The target is a DUF2262 domain-containing protein from Bacteroidota.

Target sequence: MERNYLKEYIEFSNEFRKSNHSKDSTEKIYNLLYELENATREKEDNLVLSNVYTLLGFYRSAYEVFKEIADLNNKKEVSKLYVMEQKAKSHENNFIIKDIRKYRAKKEQLKLTLNDFTISEEDQNKFEIPQTDIIIFNKVVKDRISIYLSNADIEKYSDTVISHINWLSDCKNELIGFYNQNNEFTDEKANNDWYDTLEVYSIKITITNSGNIDTLVSAGDDFFQDHILDVEMTNRTITSMNYDG

Starting nanobody, numbered sequentially along the chain: EVQLVESGGGLVQPGGSLRLSCAASGFDFDMRRMYWVRQAPGKGLEWVATISGDGDRKYYVDSVKGRFTISRDNAKKSLYLQMNSLRAEDTAVYYCARLRFFFPGMTDVEGLIQYRGQGTLVTVSS

In silico complex, binder last:
């Protein structure tokens, strides 16, 4: 039986909207996307592909597909092309994700042990985790963590640091709550999509002389993409969120 | 308990220079982003400059770019503001501060101060 991409898009996009982007409905939309990307496409198929990209927020990909097939003698299509170009332009410098399911999937922290910590060659008070990927804000972080101990006693503090890293693996509600409580100045409100699309650039943890755990996570977000968002914490309490300049 | 103590203010002629200092205690200064903010007479609290915990990233409000330099000495737990080419509109009480929230384009930070000191007065007058 001949494949009908438009019928599938209508059905799957309705499920996607009604379910508020459930895992199952999202997977159906992504499977349709992958089938369309690999298919030999006629104009109608490219229209569906452009709509799928739009539904998923890939506005540059949507624009580029529609640009290739738009009838420049049709005033409605020229107008649509202009609107799509403006949306794509507003997402200039955004990352493009071909499989958003990898961002949203719950990632499990590998079990860390004392043997995962390596003392820095340049600073005897600094430890790193160079051989084991860690999960921070549900993102895989590769060798970008620094842990500072004033007396280099990692054996004493490793359990404390590991417990804190495990908490950092998914503190979504704390991040969203703090951002929205303190951002009365823009229309952008943090939500699940904001959290799911964070990029984690580095983590610094300090065990202070008073026994507190101070943490700085430097991240990128979708709201101010050419800026770094620094998230500061004491123990498990977020104390500030500041974009650089 | 967090303490921030500003010093180095005074009376200076237009075109002159001052160096403000801030002594910090009661928190891990080395990890913390720090701010200079100021309040001119009859005005709100204005952001002036920001420095990252390691000192590598520095940002300034447009009106002071090229004239002011923020710096820190983490060994001494101290924050500095070098102010050159001072103008009458720079007259204000200057505060060393930590902010709870900050985004690009903000100028008024009154409700966002987590901690600040008592301030140091800078008067620029001929």
């Amino acid at each position: 039986m001949e494949r009908n991409y438009l019928k599938e898009y209508i059905e799957f996009s309705n499920e996607f909207r009604k379910s508020n982007h459930s895992k199952d409905s999202t997977e159906k939309i992504y499977n349709l996307l992958y089938e369309l990307e690999n298919a030999t496409r006629e104009k109608e198929d490219n229209l569906v592909l452009s709509n799928v990209y739009t539904l998923l927020g890939f506005y540059r990909s949507a624009y580029e597909v529609f640009k290739e097939i738009a009838d420049l003698n049709n005033k409605k299509e020229v107008s649509k092309l202009y609107v799509m170009e403006q949306k794509a332009k507003s997402h200039e410098n955004n990352f493009i994700i071909k499989d958003i399911r990898k961002y949203r999937a719950k990632k499990e922290q590998l079990k860390l042990t004392l043997n995962d910590f390596t003392i820095s060659e340049e600073d005897q008070n600094k430890f790193e985790i160079p051989q084991t990927d860690i999960i921070i804000f549900n993102k895989v972080v590769k060798d970008r963590i620094s842990i500072y101990l004033s007396n280099a006693d990692i054996e004493k503090y490793s359990d404390t640091v590991i417990s804190h890293i495990n908490w950092l693996s998914d503190c979504k509600n704390e991040l969203i709550g703090f951002y929205n409580q303190n951002n009365e100045f823009t229309d952008e409100k943090a939500n699940n999509d904001w959290y799911d699309t964070l990029e984690v650039y580095s983590i610094k943890i300090t065990i202070t002389n008073s026994g507190n755990i101070d943490t700085l996570v430097s991240a990128g977000d979708d709201f101010f993409q050419d800026h770094i968002l620094d998230v500061e914490m004491t123990n498990r309490t977020i104390t500030s969120m500041n974009y650089d300049g | 308990e967090v303490q921030l103590v500003e010093s180095g203010g005074g009376l200076v002629q237009p075109g002159g220079s001052l160096r403000l200092s801030c002594a910090a205690s009661g928190f891990d200064f080395d990890m913390r982003r720090m701010y200079w903010v100021r309040q001119a007479p009859g005005k709100g609290l204005e952001w002036v400059a920001t420095i990252s915990g390691d000192g590598d990233r520095k940002y300034y409000v447009d009106s002071v770019k090229g004239r002011f330099t923020i710096s820190r000495d983490n060994a001494k737990k101290s924050l500095y503001l070098q102010m050159n080419s001072l103008r009458a509109e720079d007259t204000a009480v200057y505060y060393c501060a930590r902010l709870r929230f900050f985004f690009p384009g903000m100028t008024d930070v009154e409700g966002l101060i987590q901690y600040r000191g008592q301030g140091t007065l800078v008067t620029v007058s001929s």

All structures and changes in binding described here are computed predictions, not laboratory measurements.

The first round makes the swap L99G in the binder's CDR3, where the leucine only grazes target S240 and N242. The result is a large predicted loss, and the starting design remains the parent. The variant cannot be placed reliably on the target. Such light contacts do not explain this; the leucine may support a loop shape that flexible glycine cannot hold.

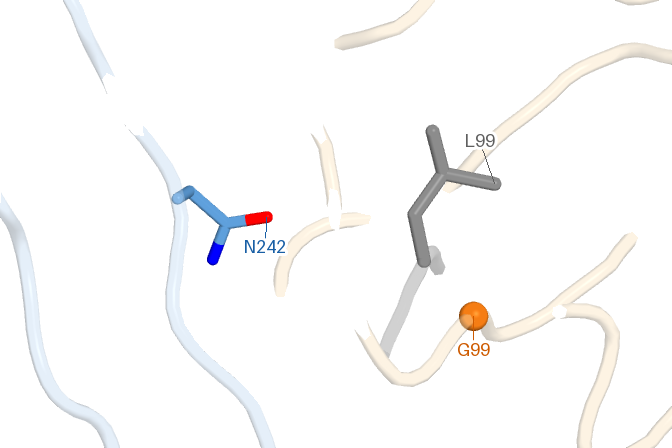
L99G beside target N242, with the old side chain gray, the new one orange and the target blue. In every panel, a dashed line is a polar contact in that particular model; the text goes by what most predictions agree on, which may be fewer bonds.

Round two combines Y35K/Y59W/F102V. Binder Y35 and Y59 hydrogen-bond to target N242 and D244, respectively, while F102 rests on target N242 and pairs its backbone with M241 and Y243. The set is predicted to be severely damaging and is dropped. No dependable binding mode emerges. Changing three aromatic residues may disturb the fit along this stretch of the target, but no single swap can be blamed.

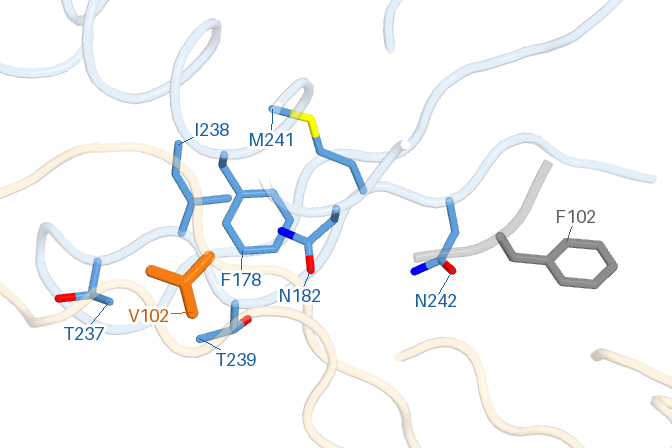
F102V laid onto the parent's pose, near target F178, N182, M241 and N242.

In R33Y/Y59F, the binder's arginine starts in a salt bridge with target D230, and its tyrosine lies against target D244 and G245, hydrogen-bonded to the former. A predicted gain makes this the new parent. Y33 packs against target D230 and N242 and hydrogen-bonds to D230, while F59 keeps the ring contacts. The hydroxyl at 59 thus seems dispensable, although this round cannot tell which swap helps.

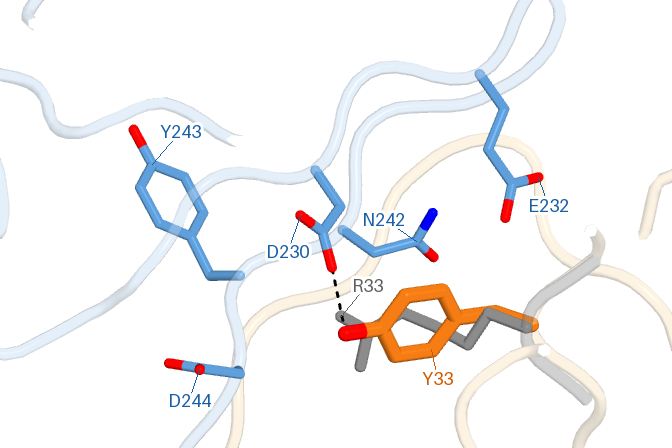
R33Y among target D230, E232, N242 and D244.

Next comes M31Q/F103V. Binder M31 lies across target strand residues including K204, T206 and L216, and F103 sits among the target rings F185, F224, H227 and Y243. The predicted loss is large, so the parent stands. The variant has no trustworthy pose, perhaps because a polar amide and a short branched side chain together give up too much nonpolar packing.

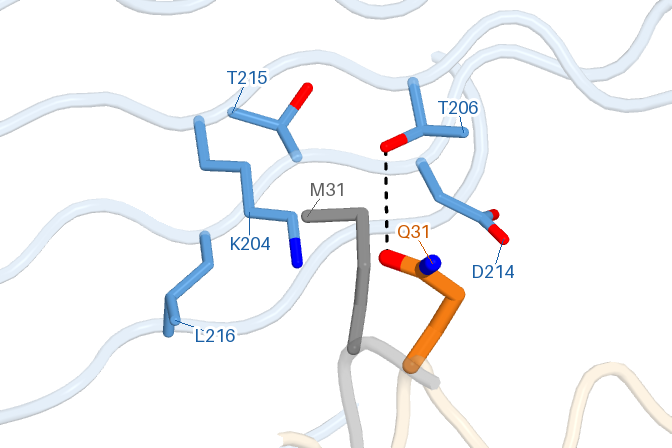
M31Q with target K204, T206, D214, T215 and L216.

Round five alters CDR3 with R100Y/F101L/P104E. R100 hydrogen-bonds to target N182, F101 nestles against a target patch including Y179, N183 and M241, and P104 touches target H227 and Y243 through G245. These swaps are predicted to be highly damaging and are not kept. Again, the binder finds no convincing position. Possible causes include losing the proline's rigidity and placing an acid near target D244.

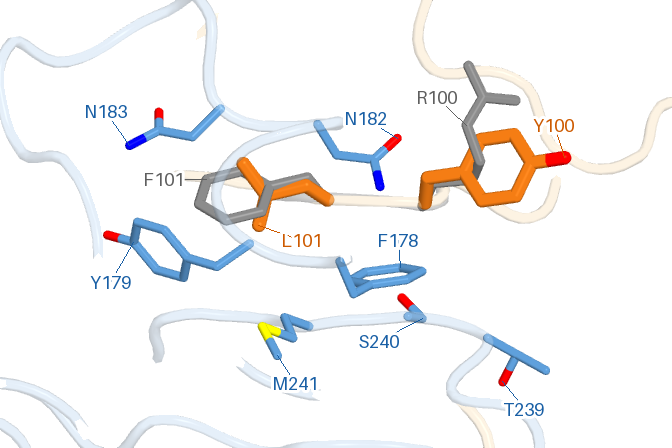
R100Y and F101L near target F178, Y179, N182, N183 and M241.

The single swap R32K replaces a CDR1 arginine that forms salt bridges with target D214 and E232 and hydrogen bonds with T234 and the M233 backbone. It brings a predicted gain and is carried forward. The lysine keeps only the bridge to D214, so the contacts do not explain the improvement. A slimmer cation may simply fit this acidic site with less strain.

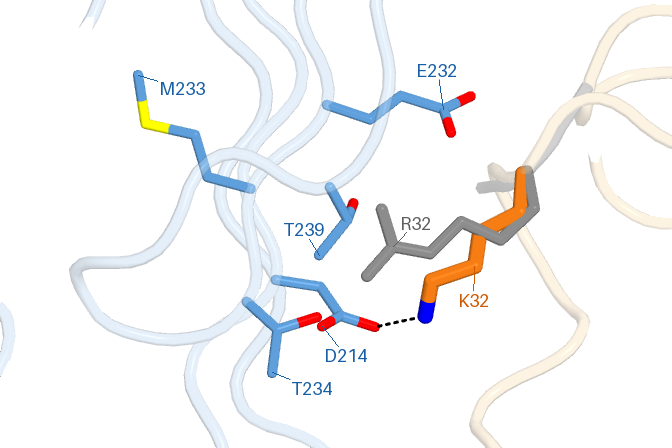
R32K beside target D214, E232, M233 and T234.

G53H adds a side chain in CDR2, where the glycine has no lasting contact with the target. This is predicted to be advantageous, and H53 joins the parent. Its ring lies against target L216, while binder K32 picks up a hydrogen bond to target T234 and binder D28 loses one to target T208. The histidine probably covers nonpolar surface that glycine cannot reach.

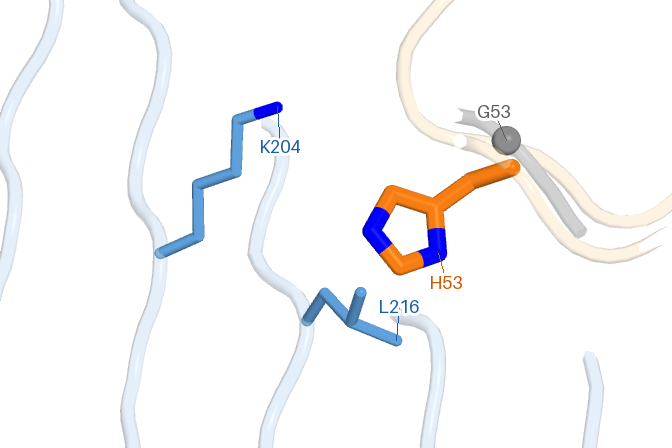
G53H with target K204 and L216.

Round eight tests R57Y/R98K/F103D. In the parent, R57 pairs with target D230 and D244, R98 pairs with target E232, and F103 meets target F224, H227 and Y243. The outcome is a predicted loss, leaving the parent unchanged. The binder adopts a different pose, with Y57 against target V78, S79 and Y82, K98 bridging to target D244, and D103 bridging to target K76 but close to the like-charged D226. Removing both a cation from the acidic patch and a ring from the aromatic one plausibly undermines the original arrangement.

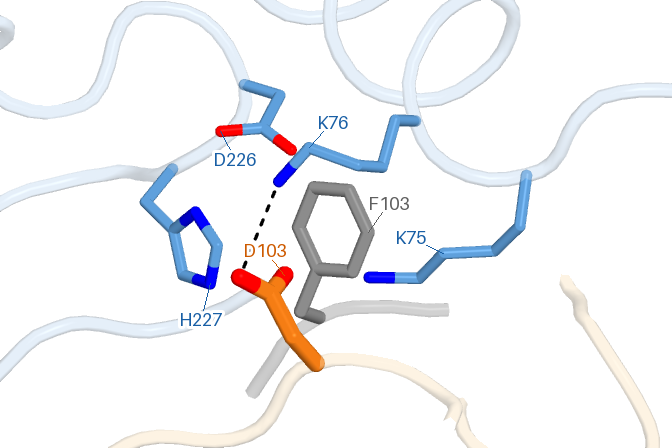
F103D near target K75, K76, D226 and H227, with the parent laid onto the new pose.

Y33T/Y35E/F103L replaces three binder rings. Y33 hydrogen-bonds to target D230 and D244, Y35 does so to target N242, and F103 contacts target F224, H227 and Y243. Predicted to be damaging, the combination is set aside. T33 bonds to target E232 but no longer to the aspartates, E35 hardly reaches N242, and L103 retains F224 and Y243 without H227. The smaller side chains probably fill the interface less well, and the added acid may suit an already acidic surface poorly.

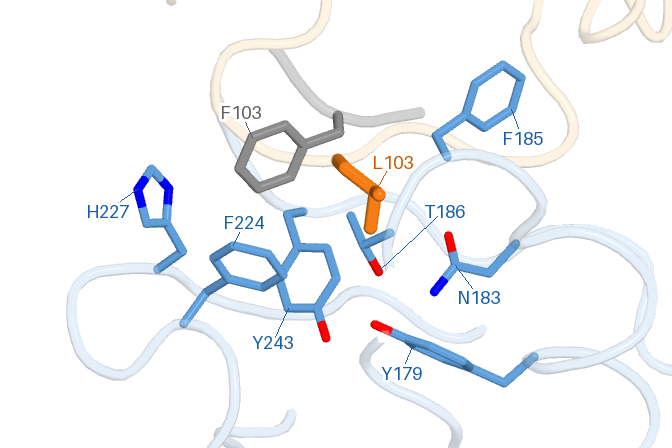
F103L among target F185, F224, H227 and Y243.

Round ten makes D28T/Y33R/Y35F in CDR1. Binder D28 touches target T208 and sits near another acid, target D214, while Y33 and Y35 make the hydrogen bonds just described. The predicted gain is large, and all three swaps enter the parent. T28 hydrogen-bonds to D214, the restored R33 forms a salt bridge with target D230, and F35 rests on target N242. Binder D30 also gains a bridge to target K204. Better charge matching is a likely reason, with a repulsion removed and an attraction restored, though the credit cannot be divided here.

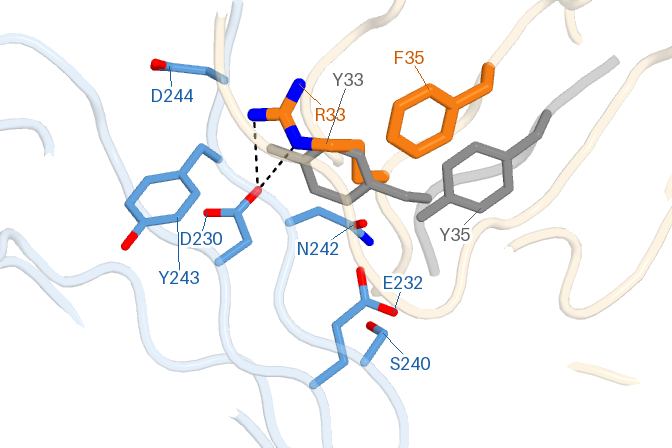
Y33R and Y35F beside target D230, E232, N242 and D244.

R100I/F101G/L112N returns to CDR3. R100 contacts target F178 and N182 and pairs its backbone with M241; F101 touches target Y179, N182, N183 and M241; and L112 leans on target F185. The set is predicted to be tolerated, with essentially no change, and the parent is retained. I100 preserves the packing and backbone pairing, G101 makes a backbone hydrogen bond to target N242, and N112 only brushes N182. Binder F103 leaves target F185 and F224 for Y179, N182 and N183, which may compensate for the missing ring at 101.

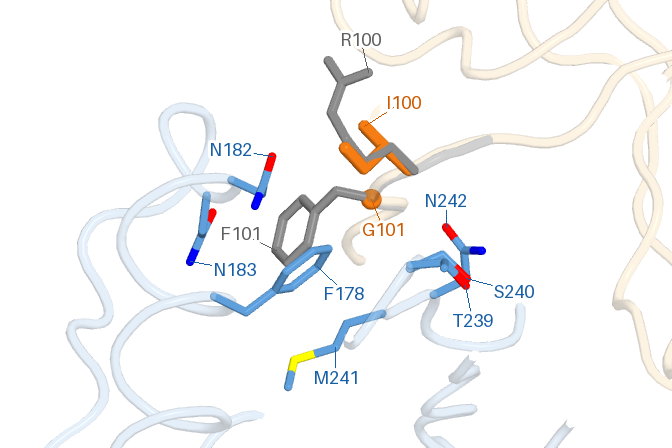
R100I and F101G with target F178, N182, N183, M241 and N242.

In F59Y/F101G, the same swap at 101 accompanies a change to the binder ring that covers target D244 and G245. A large predicted loss follows, and neither is kept. Y59 hydrogen-bonds to both target residues, but G101 makes only marginal contact and binder D30 loses its hold on target K204. This time F103 does not take over the vacated patch, which may help explain the difference from the preceding round.

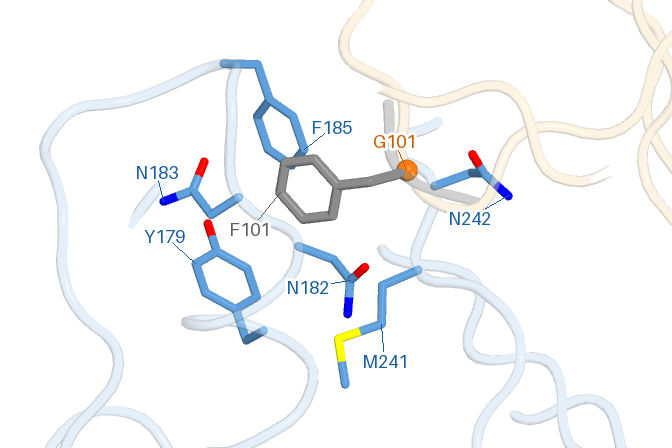
F101G near target Y179, N182, N183, F185 and M241.

Round thirteen introduces larger rings with H53W/P104Y. The histidine lies on target L216, and the proline against target F224, H227 and Y243. The pair is predicted to be damaging, so the parent stays. W53 reaches target K204 as well as L216, whereas Y104 keeps H227 but trades F224 and Y243 for G245. The compact proline may fit the aromatic cluster better, although the tryptophan could also contribute.

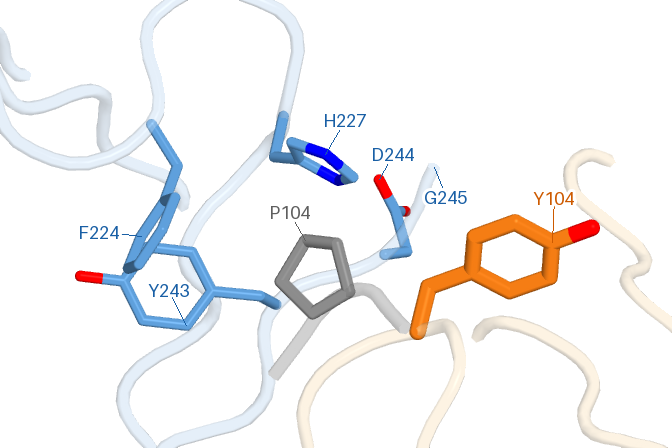
P104Y among target F224, H227, Y243 and G245.

F59Y alone adds a hydroxyl to the binder ring resting on target D244 and G245. It gives a predicted loss, and phenylalanine is retained. The tyrosine hydrogen-bonds to D244 and the G245 backbone, yet the bridge from binder D30 to target K204 disappears, along with some packing by binder R33 and F35. Satisfying the hydroxyl may shift the binder at the expense of other contacts. This also suggests that Y59F contributes to the predicted gain in round three.

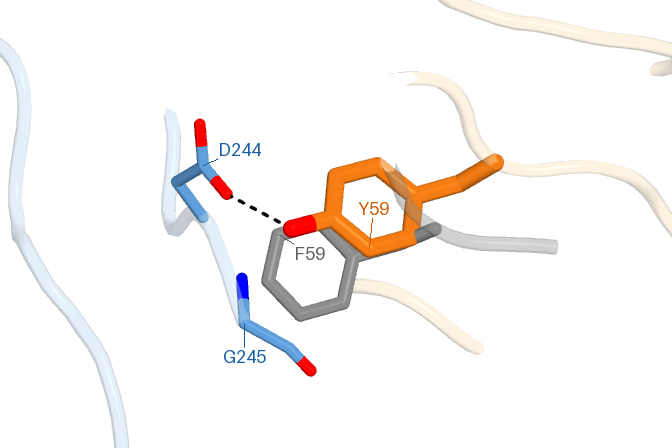
F59Y beside target D244 and G245.

R33H replaces the binder arginine that bridges to target D230 and lies against N242 and D244. The swap is predicted to be strongly damaging and is discarded. Histidine hydrogen-bonds to both aspartates but, being shorter and mostly neutral, forms no salt bridge. A full positive charge therefore appears valuable here, consistent with the return of arginine in round ten.

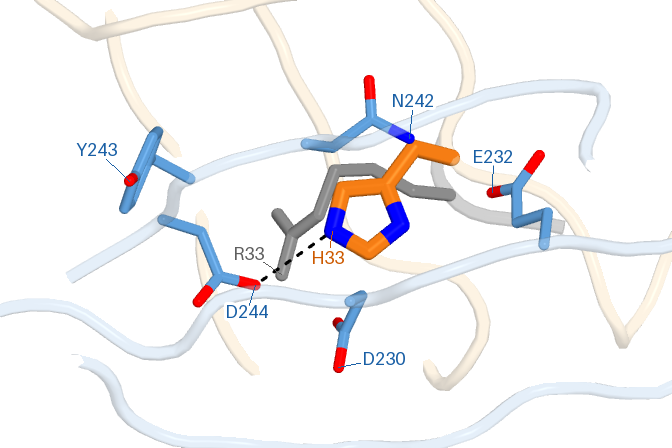
R33H with target D230, E232, N242 and D244.

The best design overall is the parent from round ten. It differs from the start by D28T/R32K/Y35F/G53H/Y59F, with a large predicted gain and a confidently modelled interface.

Its sequence: EVQLVESGGGLVQPGGSLRLSCAASGFTFDMKRMFWVRQAPGKGLEWVATISHDGDRKFYVDSVKGRFTISRDNAKKSLYLQMNSLRAEDTAVYYCARLRFFFPGMTDVEGLIQYRGQGTLVTVSS

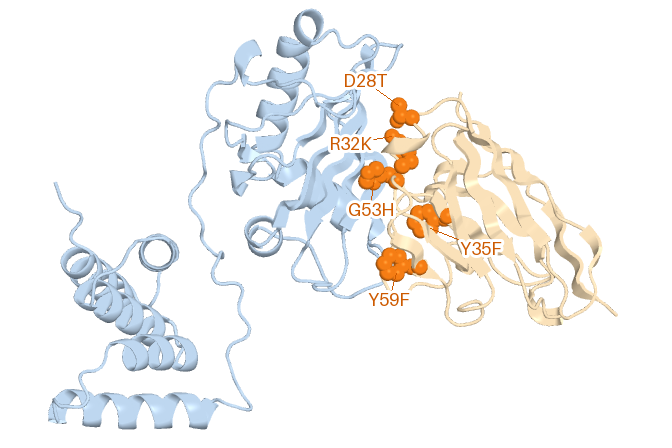
The whole final complex, with the target pale blue, the binder pale orange and side chains that differ from the start as orange spheres.

The predictions favor a binder that meets the target's acids with positive charge: lysine at 32 for D214, arginine at 33 for D230, and arginine at 57 for D230 and D244. The best design also has a neutral hydrogen-bonding threonine at 28 beside target D214, and an aspartate at 30 facing target K204. Around these charges, the favored packing comes from methionine at 31, histidine at 53 and phenylalanines at 35 and 59. Single swaps support the choices at 32, 33, 53 and 59; the others rest on combined swaps or modelled contacts.

In CDR3, the predictions favor leucine at 99 and a loop whose residues 100 and 102 pair with the backbone of target M241 and Y243. That loop presents F101 to the patch around target Y179, and F103 and P104 to the cluster around target F224 and Y243. The predictions argue against glycine at 99, histidine at 33 and a hydroxyl at 59, and, less directly, against acids facing acids or smaller side chains at 103. Extra hydrogen bonds bring no predicted benefit when salt bridges and packing are lost in exchange.